# Nanobody design against a ribosomal subunit interface protein

This site poses a problem of mixed chemistry: hydrophobic side chains lie among acidic and basic ones, across helices and loops, so a binder must cover nonpolar surface while accommodating charge. The target is a ribosomal subunit interface protein from Alphaproteobacteria, possibly a single domain of it. All structures and effects described here come from computational prediction, and real binding may differ.

Target sequence: MQVILHNHDAVHGFESAQEFAEDVLGRALKGKSDKLTRVEIWISDENSHKGGADDKRCSMEAHPKGRKPVGVKNFAADIPAAIRGAATKLSHALEHELRK

Starting nanobody: EVQLVESGGGLVQAGGSLRLFCAASGFTVSNYNMAWLRQAPGKRREWVALIFDDDDIFYADSVKDRFTISRDNAKNTVSLQMNSLKPEDTAIYFCARLGSRSGPLWGQGTQVTVSS

Folding the sequences together gives this model.
């Protein structure tokens, strides 16, 4: 399973986001990663009207072998929390999709 | 006033151990995701260990199984136990509070120097 982090400029201040994302997904997708070709990740700092609360967005798209992609998104106050929450959502979404 | 103060750095031989401490004032550490980062001369600051407010813990691959992050809620501190130290671990180590509107809160850092 390959992990691809897009929008590297959006991870300013957390330069090791790739390594952290790989660890988080390895834990969240344990037992599922052999059924995936890749997970693609987008992180952005949402300049919203909320004044910065939960303004980090993480979107993930998993690509199961021979099945349609599965996408999720998560918002949090910091980049690690945004990534971890997205990985949890992705694990739950994949359980349903991989059930056949 | 909100503040982080790191301590426990020093000079140590390769293979040795050090314990770093981060004392927080003006906020409760258990309400935030807390991290240790480091910066070696001429390199970018990199994360080392992260403890979430629900006690979930992550380490950089370069320090996994050698370093242990912990939080003492009664003392309002975060610590980093560093074992089997290598010259490559030489850096200024920073404690950080994550998840603030104004960005992370940083301490001033503590120097760790590992001699061969």
């Amino acid at each position: 399973m390959q992990v691809i982090l897009h929008n590297h400029d959006a991870v300013h201040g957390f330069e090791s986001a790739q390594e952290f994302a790989e660890d988080v997904l390895g834990r969240a997708l344990k037992g599922k990663s052999d059924k995936l070709t890749r997970v693609e990740i987008w992180i952005s700092d949402e300049n919203s009207h909320k004044g910065g609360a939960d303004d980090k967005r993480c979107s993930m798209e998993a690509h199961p072998k021979g099945r349609k992609p599965v996408g999720v998104k998560n918002f949090a106050a910091d980049i690690p929390a945004a990534i971890r929450g997205a990985a949890t959502k992705l694990s739950h979404a994949l359980e349903h999709e991989l059930r056949k | 006033e909100v503040q982080l103060v790191e301590s426990g750095g020093g000079l140590v031989q390769a293979g040795g151990s050090l314990r770093l401490f981060c004392a927080a004032s003006g906020f409760t550490v258990s309400n935030y995701n807390m991290a240790w980062l480091r910066q070696a001369p001429g390199k970018r600051r990199e994360w080392v260990a992260l403890i979430f407010d629900d006690d979930d813990i992550f380490y950089a691959d370069s320090v996994k199984d050698r370093f242990t992050i912990s939080r003492d809620n009664a003392k309002n501190t975060v610590s980093l136990q560093m074992n089997s130290l290598k010259p490559e671990d030489t850096a200024i180590y920073f404690c950080a509070r994550l998840g603030s509107r104004s960005g992370p809160l940083w301490g001033q850092g503590t120097q760790v120097t590992v001699s061969s």

Numbering is sequential along each chain, without an antibody numbering scheme. Mutations are always in the binder, and each variant is compared with its parent sequence, the best design up to that point.

## 1. F58L + G99S

F58L + G99S underperforms in silico. Binder Phe58, in CDR2, rests against target Phe20, Asp23, Val24, Arg27 and Arg84, whereas leucine reaches only Phe20 and Arg27. In CDR3, Ser99 grazes target Ala77 and Asp78 just as glycine does. Reduced helix coverage is a plausible cause.

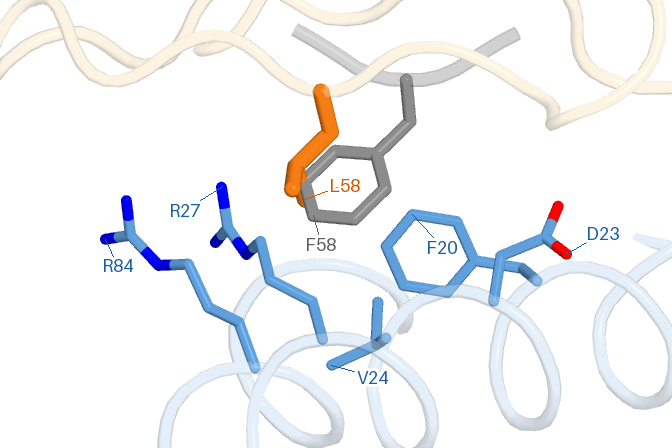
F58L beside target Phe20, Asp23, Val24, Arg27 and Arg84, with the old side chain gray, the new one orange and target residues blue. Each close-up shows one of several predicted models, with close polar atoms joined by dashes; the discussion ignores those that don't recur across predictions.

## 2. D56Q + F58R

By the model, D56Q + F58R is less likely to bind. Binder Asp56, in CDR2, forms salt bridges with target Arg27 and Arg84, while neutral glutamine keeps only a hydrogen bond to Arg84. Arg58 pairs with target Asp23 but brings positive charge near Arg27. Both mutations probably weaken the charge match with the arginines.

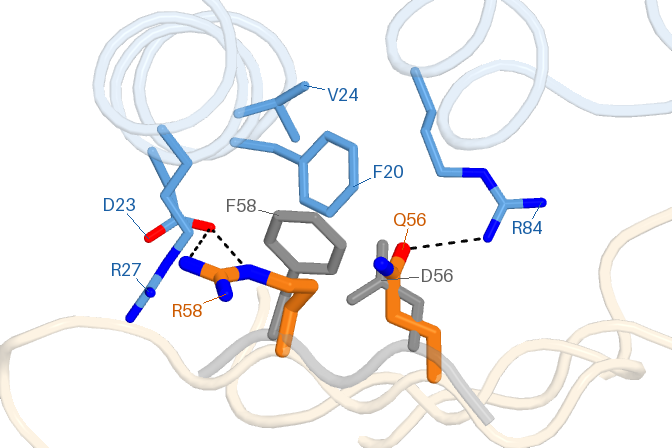
D56Q and F58R with target Phe20, Asp23, Val24, Arg27 and Arg84.

## 3. D54N + F58R

D54N + F58R is computed to be strongly unfavorable. Binder Asp54, also in CDR2, forms a salt bridge with target Arg84, which asparagine hardly reaches. Arg58 again sits near target Arg27, now without pairing with Asp23, and binder Asp56 loses its bridge to Arg27.

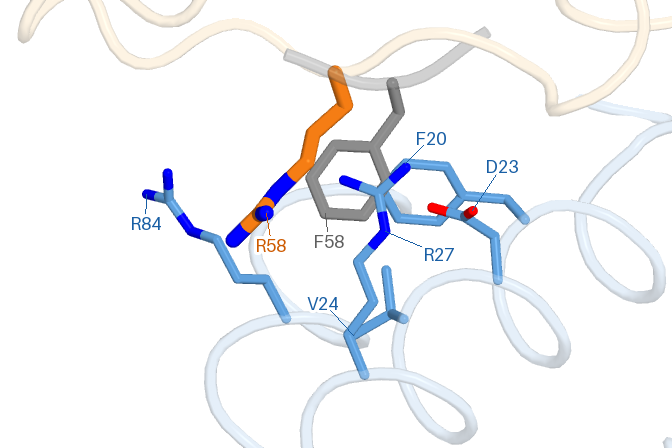
F58R with target Phe20, Asp23, Val24, Arg27 and Arg84.

## 4. F58V + G99Y

F58V + G99Y is predicted to be very harmful. The model cannot place this binder reliably, so its contacts are unknown. Valine may be too short to replace the ring at 58, or tyrosine too bulky beside target Ala77 and Asp78.

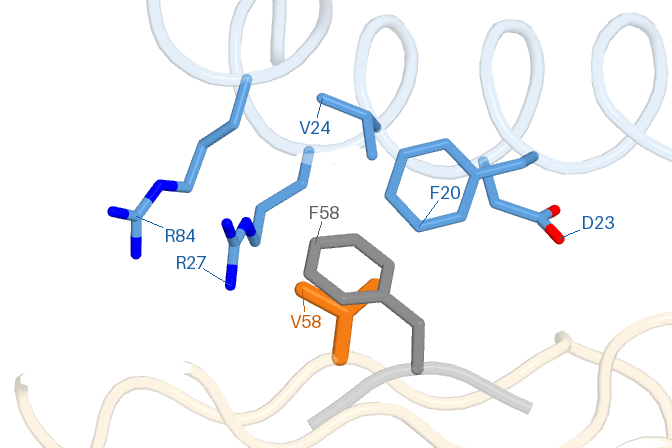
F58V with target Phe20, Asp23, Val24, Arg27 and Arg84.

## 5. F58M + L98I

F58M + L98I underperforms badly in silico. No dependable binding mode emerges. In the parent sequence, CDR3 residue Leu98 lies against target Asp78 and Pro80. Both replacements remain hydrophobic, which suggests that shape matters at one or both positions.

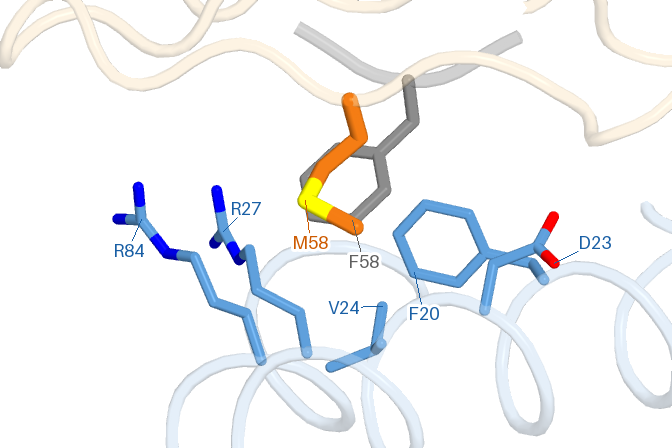
F58M with target Phe20, Asp23, Val24, Arg27 and Arg84.

## 6. L50I + F52L

With L50I + F52L in CDR2, the design is much less likely to bind, by the model. Ile50 keeps leucine's contacts with target Phe20 and Pro80 and adds Phe14. Binder Phe52 covers target Phe20, Pro80, Ala81 and Arg84, but leucine retains only Arg84. Losing that ring is the likelier cause.

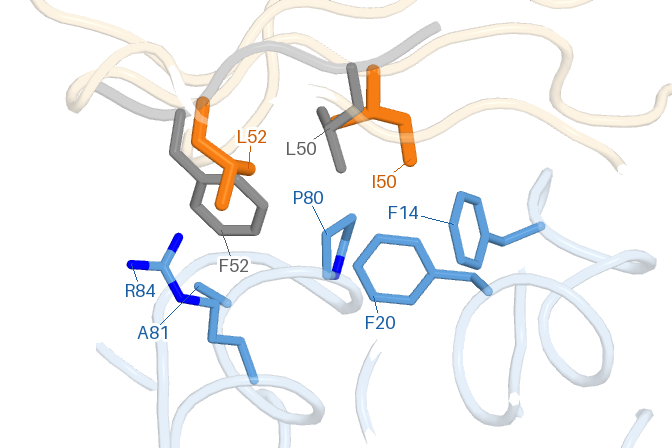
L50I and F52L with target Phe14, Phe20, Pro80, Ala81 and Arg84.

## 7. F52Y + F58L

The combination F52Y + F58L is computed to be highly unfavorable. Both CDR2 rings that flank target Phe20 and Arg84 change: one gains a hydroxyl and the other becomes aliphatic. The binder's position is too uncertain for contacts to explain the result.

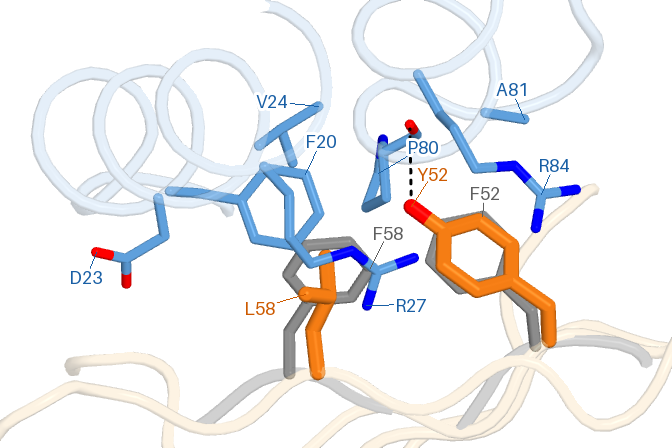
F52Y and F58L with target Phe20, Asp23, Val24, Arg27, Pro80, Ala81 and Arg84.

## 8. L50M + F52Q

Pairing L50M with F52Q is predicted to be very harmful. The model settles on no convincing complex. Both original side chains cover target Phe20 and Pro80, and flexible methionine with polar glutamine may suit that nonpolar patch poorly.

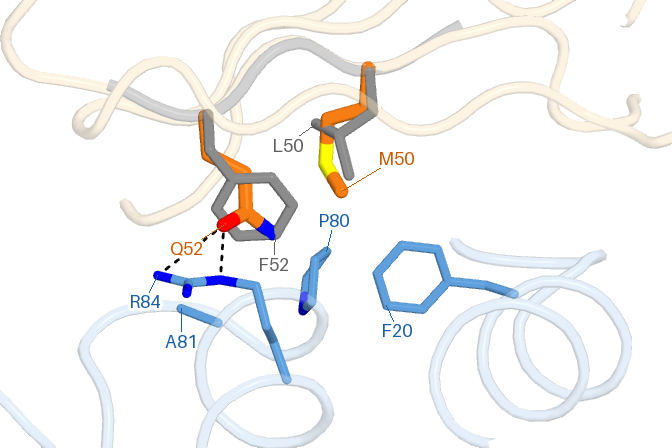
L50M and F52Q with target Phe20, Pro80, Ala81 and Arg84.

## 9. N33D + L98F

N33D + L98F outperforms the parent sequence in silico. Phe98 keeps leucine's contacts with target Asp78 and Pro80 and extends to Phe14. In CDR1, Asn33 hydrogen-bonds to target Asp78, whereas Asp33 lies against it despite their like charges. The added aromatic packing may outweigh that repulsion, though neither mutation is tested alone. Both are carried forward into the new parent sequence.

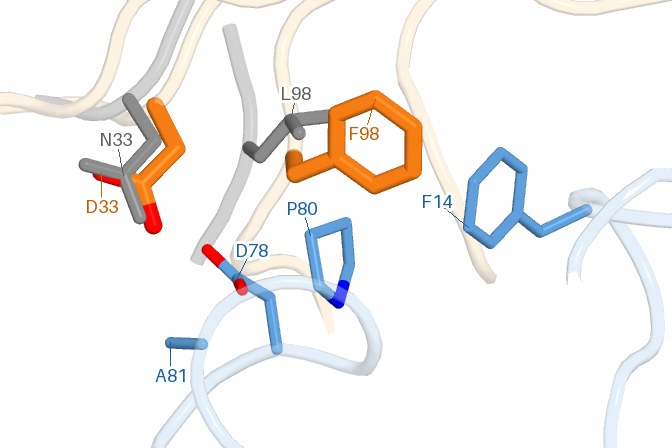
N33D and L98F with target Phe14, Asp78, Pro80 and Ala81.

## 10. D54Y + F58Q

D54Y + F58Q is far less likely to bind, by the model. Tyr54 only brushes target Arg84, giving up the salt bridge. Gln58 still meets target Phe20, Val24 and Arg27 and hydrogen-bonds to the Asp23 backbone, but loses Arg84. Both mutations thus loosen the modelled hold on one arginine.

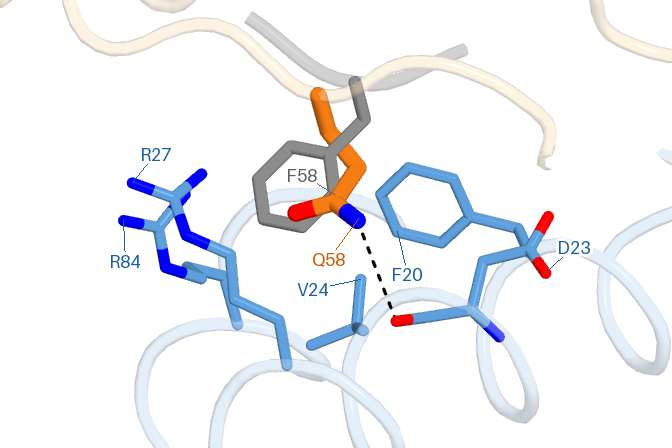
F58Q with target Phe20, Asp23, Val24, Arg27 and Arg84.

## 11. F58I + P104I

F58I + P104I is computed to be strongly unfavorable. The mutations remove the ring facing the target helix and replace the CDR3 proline that touches target Gly13. No trustworthy arrangement is predicted, leaving the cause open, although every variant lacking Phe58 has underperformed.

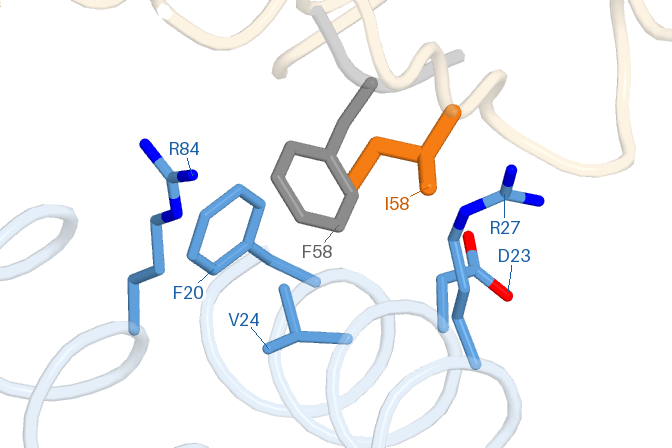
F58I with target Phe20, Asp23, Val24, Arg27 and Arg84.

## 12. D54N + P104F

In silico, D54N + P104F underperforms by a wide margin. The docking is again uncertain. Asparagine removes the charge that pairs with target Arg84, while phenylalanine adds bulk near target Gly13, and either could be responsible.

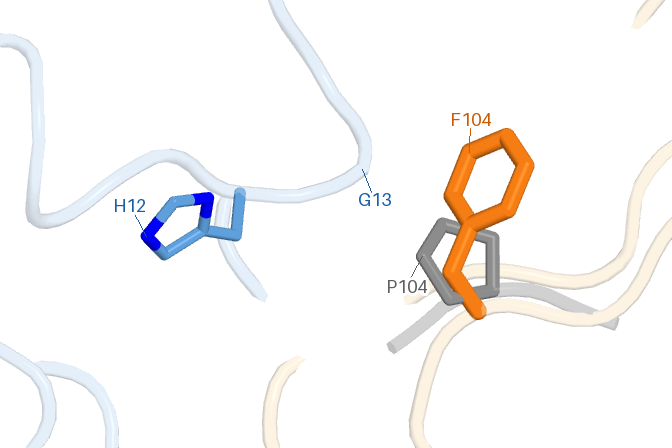
P104F near target His12 and Gly13, with the variant laid onto the earlier design's pose.

## 13. D33N + D53N

D33N + D53N is predicted to be very harmful. The binder shifts, and the restored Asn33 does not recover its hydrogen bond to target Asp78. Framework Trp47 loses target Phe20 and Asp23. Position 53, in CDR2, has no lasting target contact as either residue, so any effect there is presumably indirect, perhaps through loop shape.

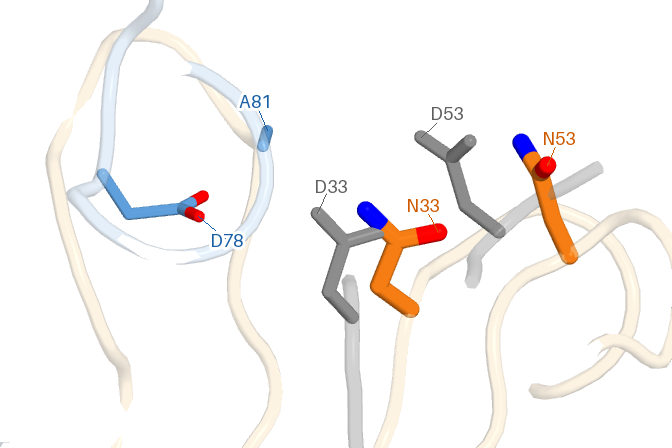
D33N and D53N with target Asp78 and Ala81.

## 14. D56W + P104T

The model rates D56W + P104T as less likely to bind. The binder adopts a different orientation, with Trp56 lying across target Phe20, Asp23, Val24 and Arg27. Thr104 hydrogen-bonds to target Asp78, whereas proline touches Gly13. These contacts apparently fail to make up for the original arrangement and its Asp56 salt bridges.

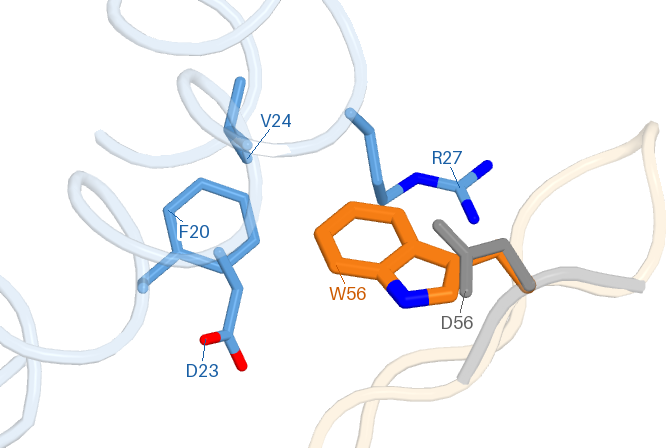
D56W with target Phe20, Asp23, Val24 and Arg27, with the old binder laid onto the new pose.

## 15. D54E + G99A

D54E + G99A is computed to be highly unfavorable. Glu54 keeps the negative charge yet makes no stable target contact, and binder Asp56 loses its bridge to target Arg27. Ala99 just skims target Ala77 and Asp78, although binder Ser100 gains a backbone hydrogen bond with Ala77. Side-chain length, as well as charge, seems to matter at 54.

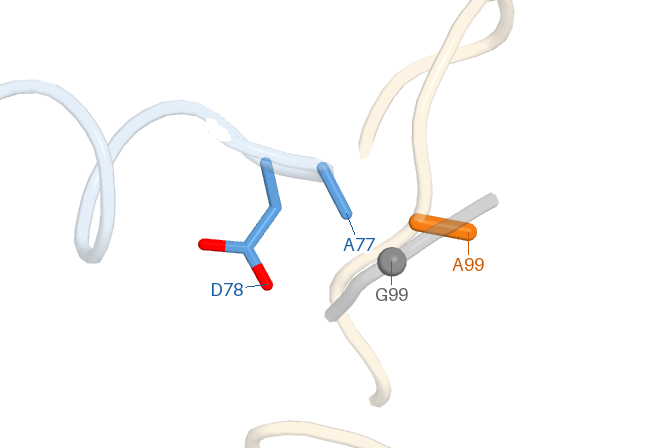
G99A with target Ala77 and Asp78.

## 16. D56Y + F98V

D56Y + F98V underperforms severely in silico. The binder shifts, and Tyr56 trades aspartate's salt bridges for hydrogen bonds to target Asp23 and Arg27 and packing against Val24, Arg27 and Arg84. Val98 loses target Phe14 and Pro80 and scarcely reaches Asp78. Lost charge pairing and lost hydrophobic cover could both contribute.

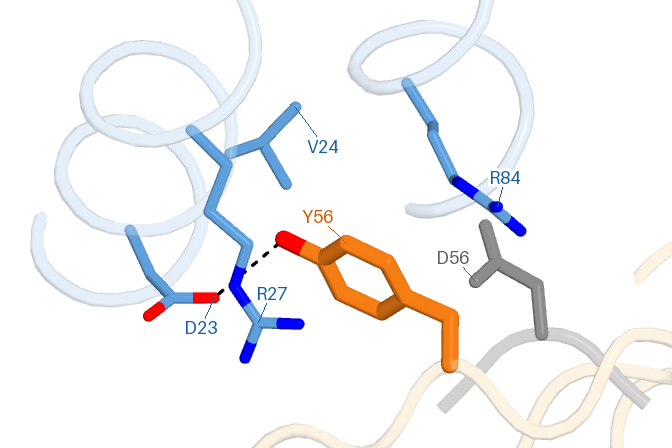
D56Y with target Asp23, Val24, Arg27 and Arg84.

## 17. F52Y + P104I

Together, F52Y + P104I are predicted to be helpful. Tyr52 gives up target Phe20 but stays against Pro80, Ala81 and Arg84, adding a hydrogen bond to the Pro80 backbone. Ile104 keeps target Gly13 and also reaches Phe14. Each mutation appears earlier in a poor variant that also replaces Phe58, so losing that ring may explain those results. Both are carried forward, and their separate contributions are unknown.

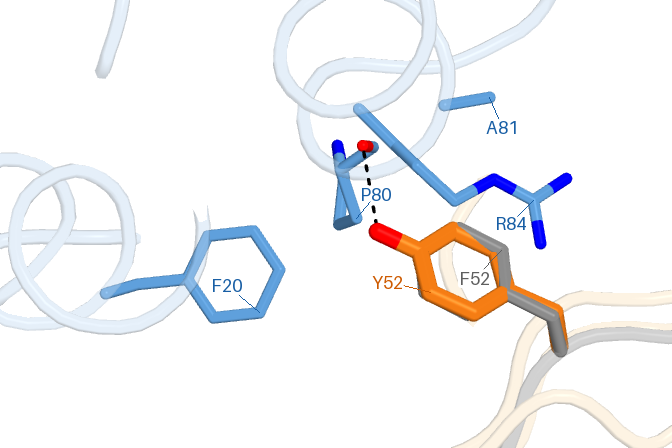
F52Y with target Phe20, Pro80, Ala81 and Arg84.

## The resulting design

The best design is variant 17, carrying N33D + F52Y + L98F + P104I. By the model, it is far more likely to bind than the starting nanobody, and its interface is predicted with confidence.

Final sequence: EVQLVESGGGLVQAGGSLRLFCAASGFTVSNYDMAWLRQAPGKRREWVALIYDDDDIFYADSVKDRFTISRDNAKNTVSLQMNSLKPEDTAIYFCARFGSRSGILWGQGTQVTVSS

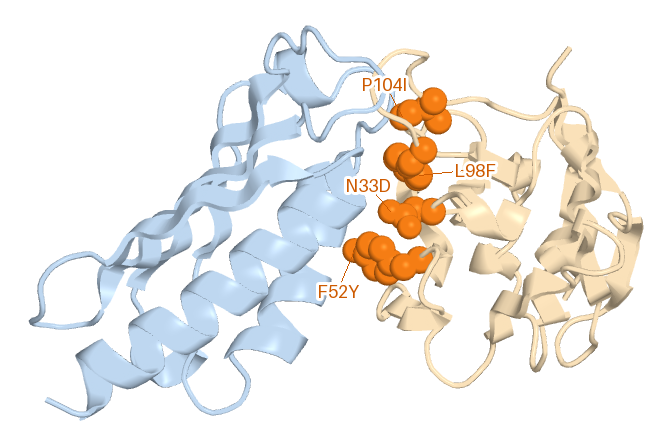
The final complex, with the target pale blue, the binder pale orange and side chains that differ from the start as orange spheres.

## What this target wants from a binder

The predictions favor aromatic rings at binder positions 52 and 58: tyrosine against target Pro80, Ala81 and Arg84, and phenylalanine against Asp23, Val24 and Arg27. Beside them, they favor aspartate at 54 to pair with target Arg84, and at 56 to pair with Arg27 and Arg84.

Hydrophobic side chains complete the modelled interface. Binder Trp47 and Leu50 cover target Phe20, while Leu37, Phe98 and Ile104 gather around target Phe14. Binder Asp33 is tolerated beside target Asp78, though its own benefit is unproven.

The predictions argue against nonaromatic residues at 52 or 58, replacing either of the paired aspartates, even with glutamate at 54, and β-branched residues at 98. No variant replacing Gly99 improves on its parent sequence. Because every mutation is tested with a partner, these preferences are inferred from patterns across variants.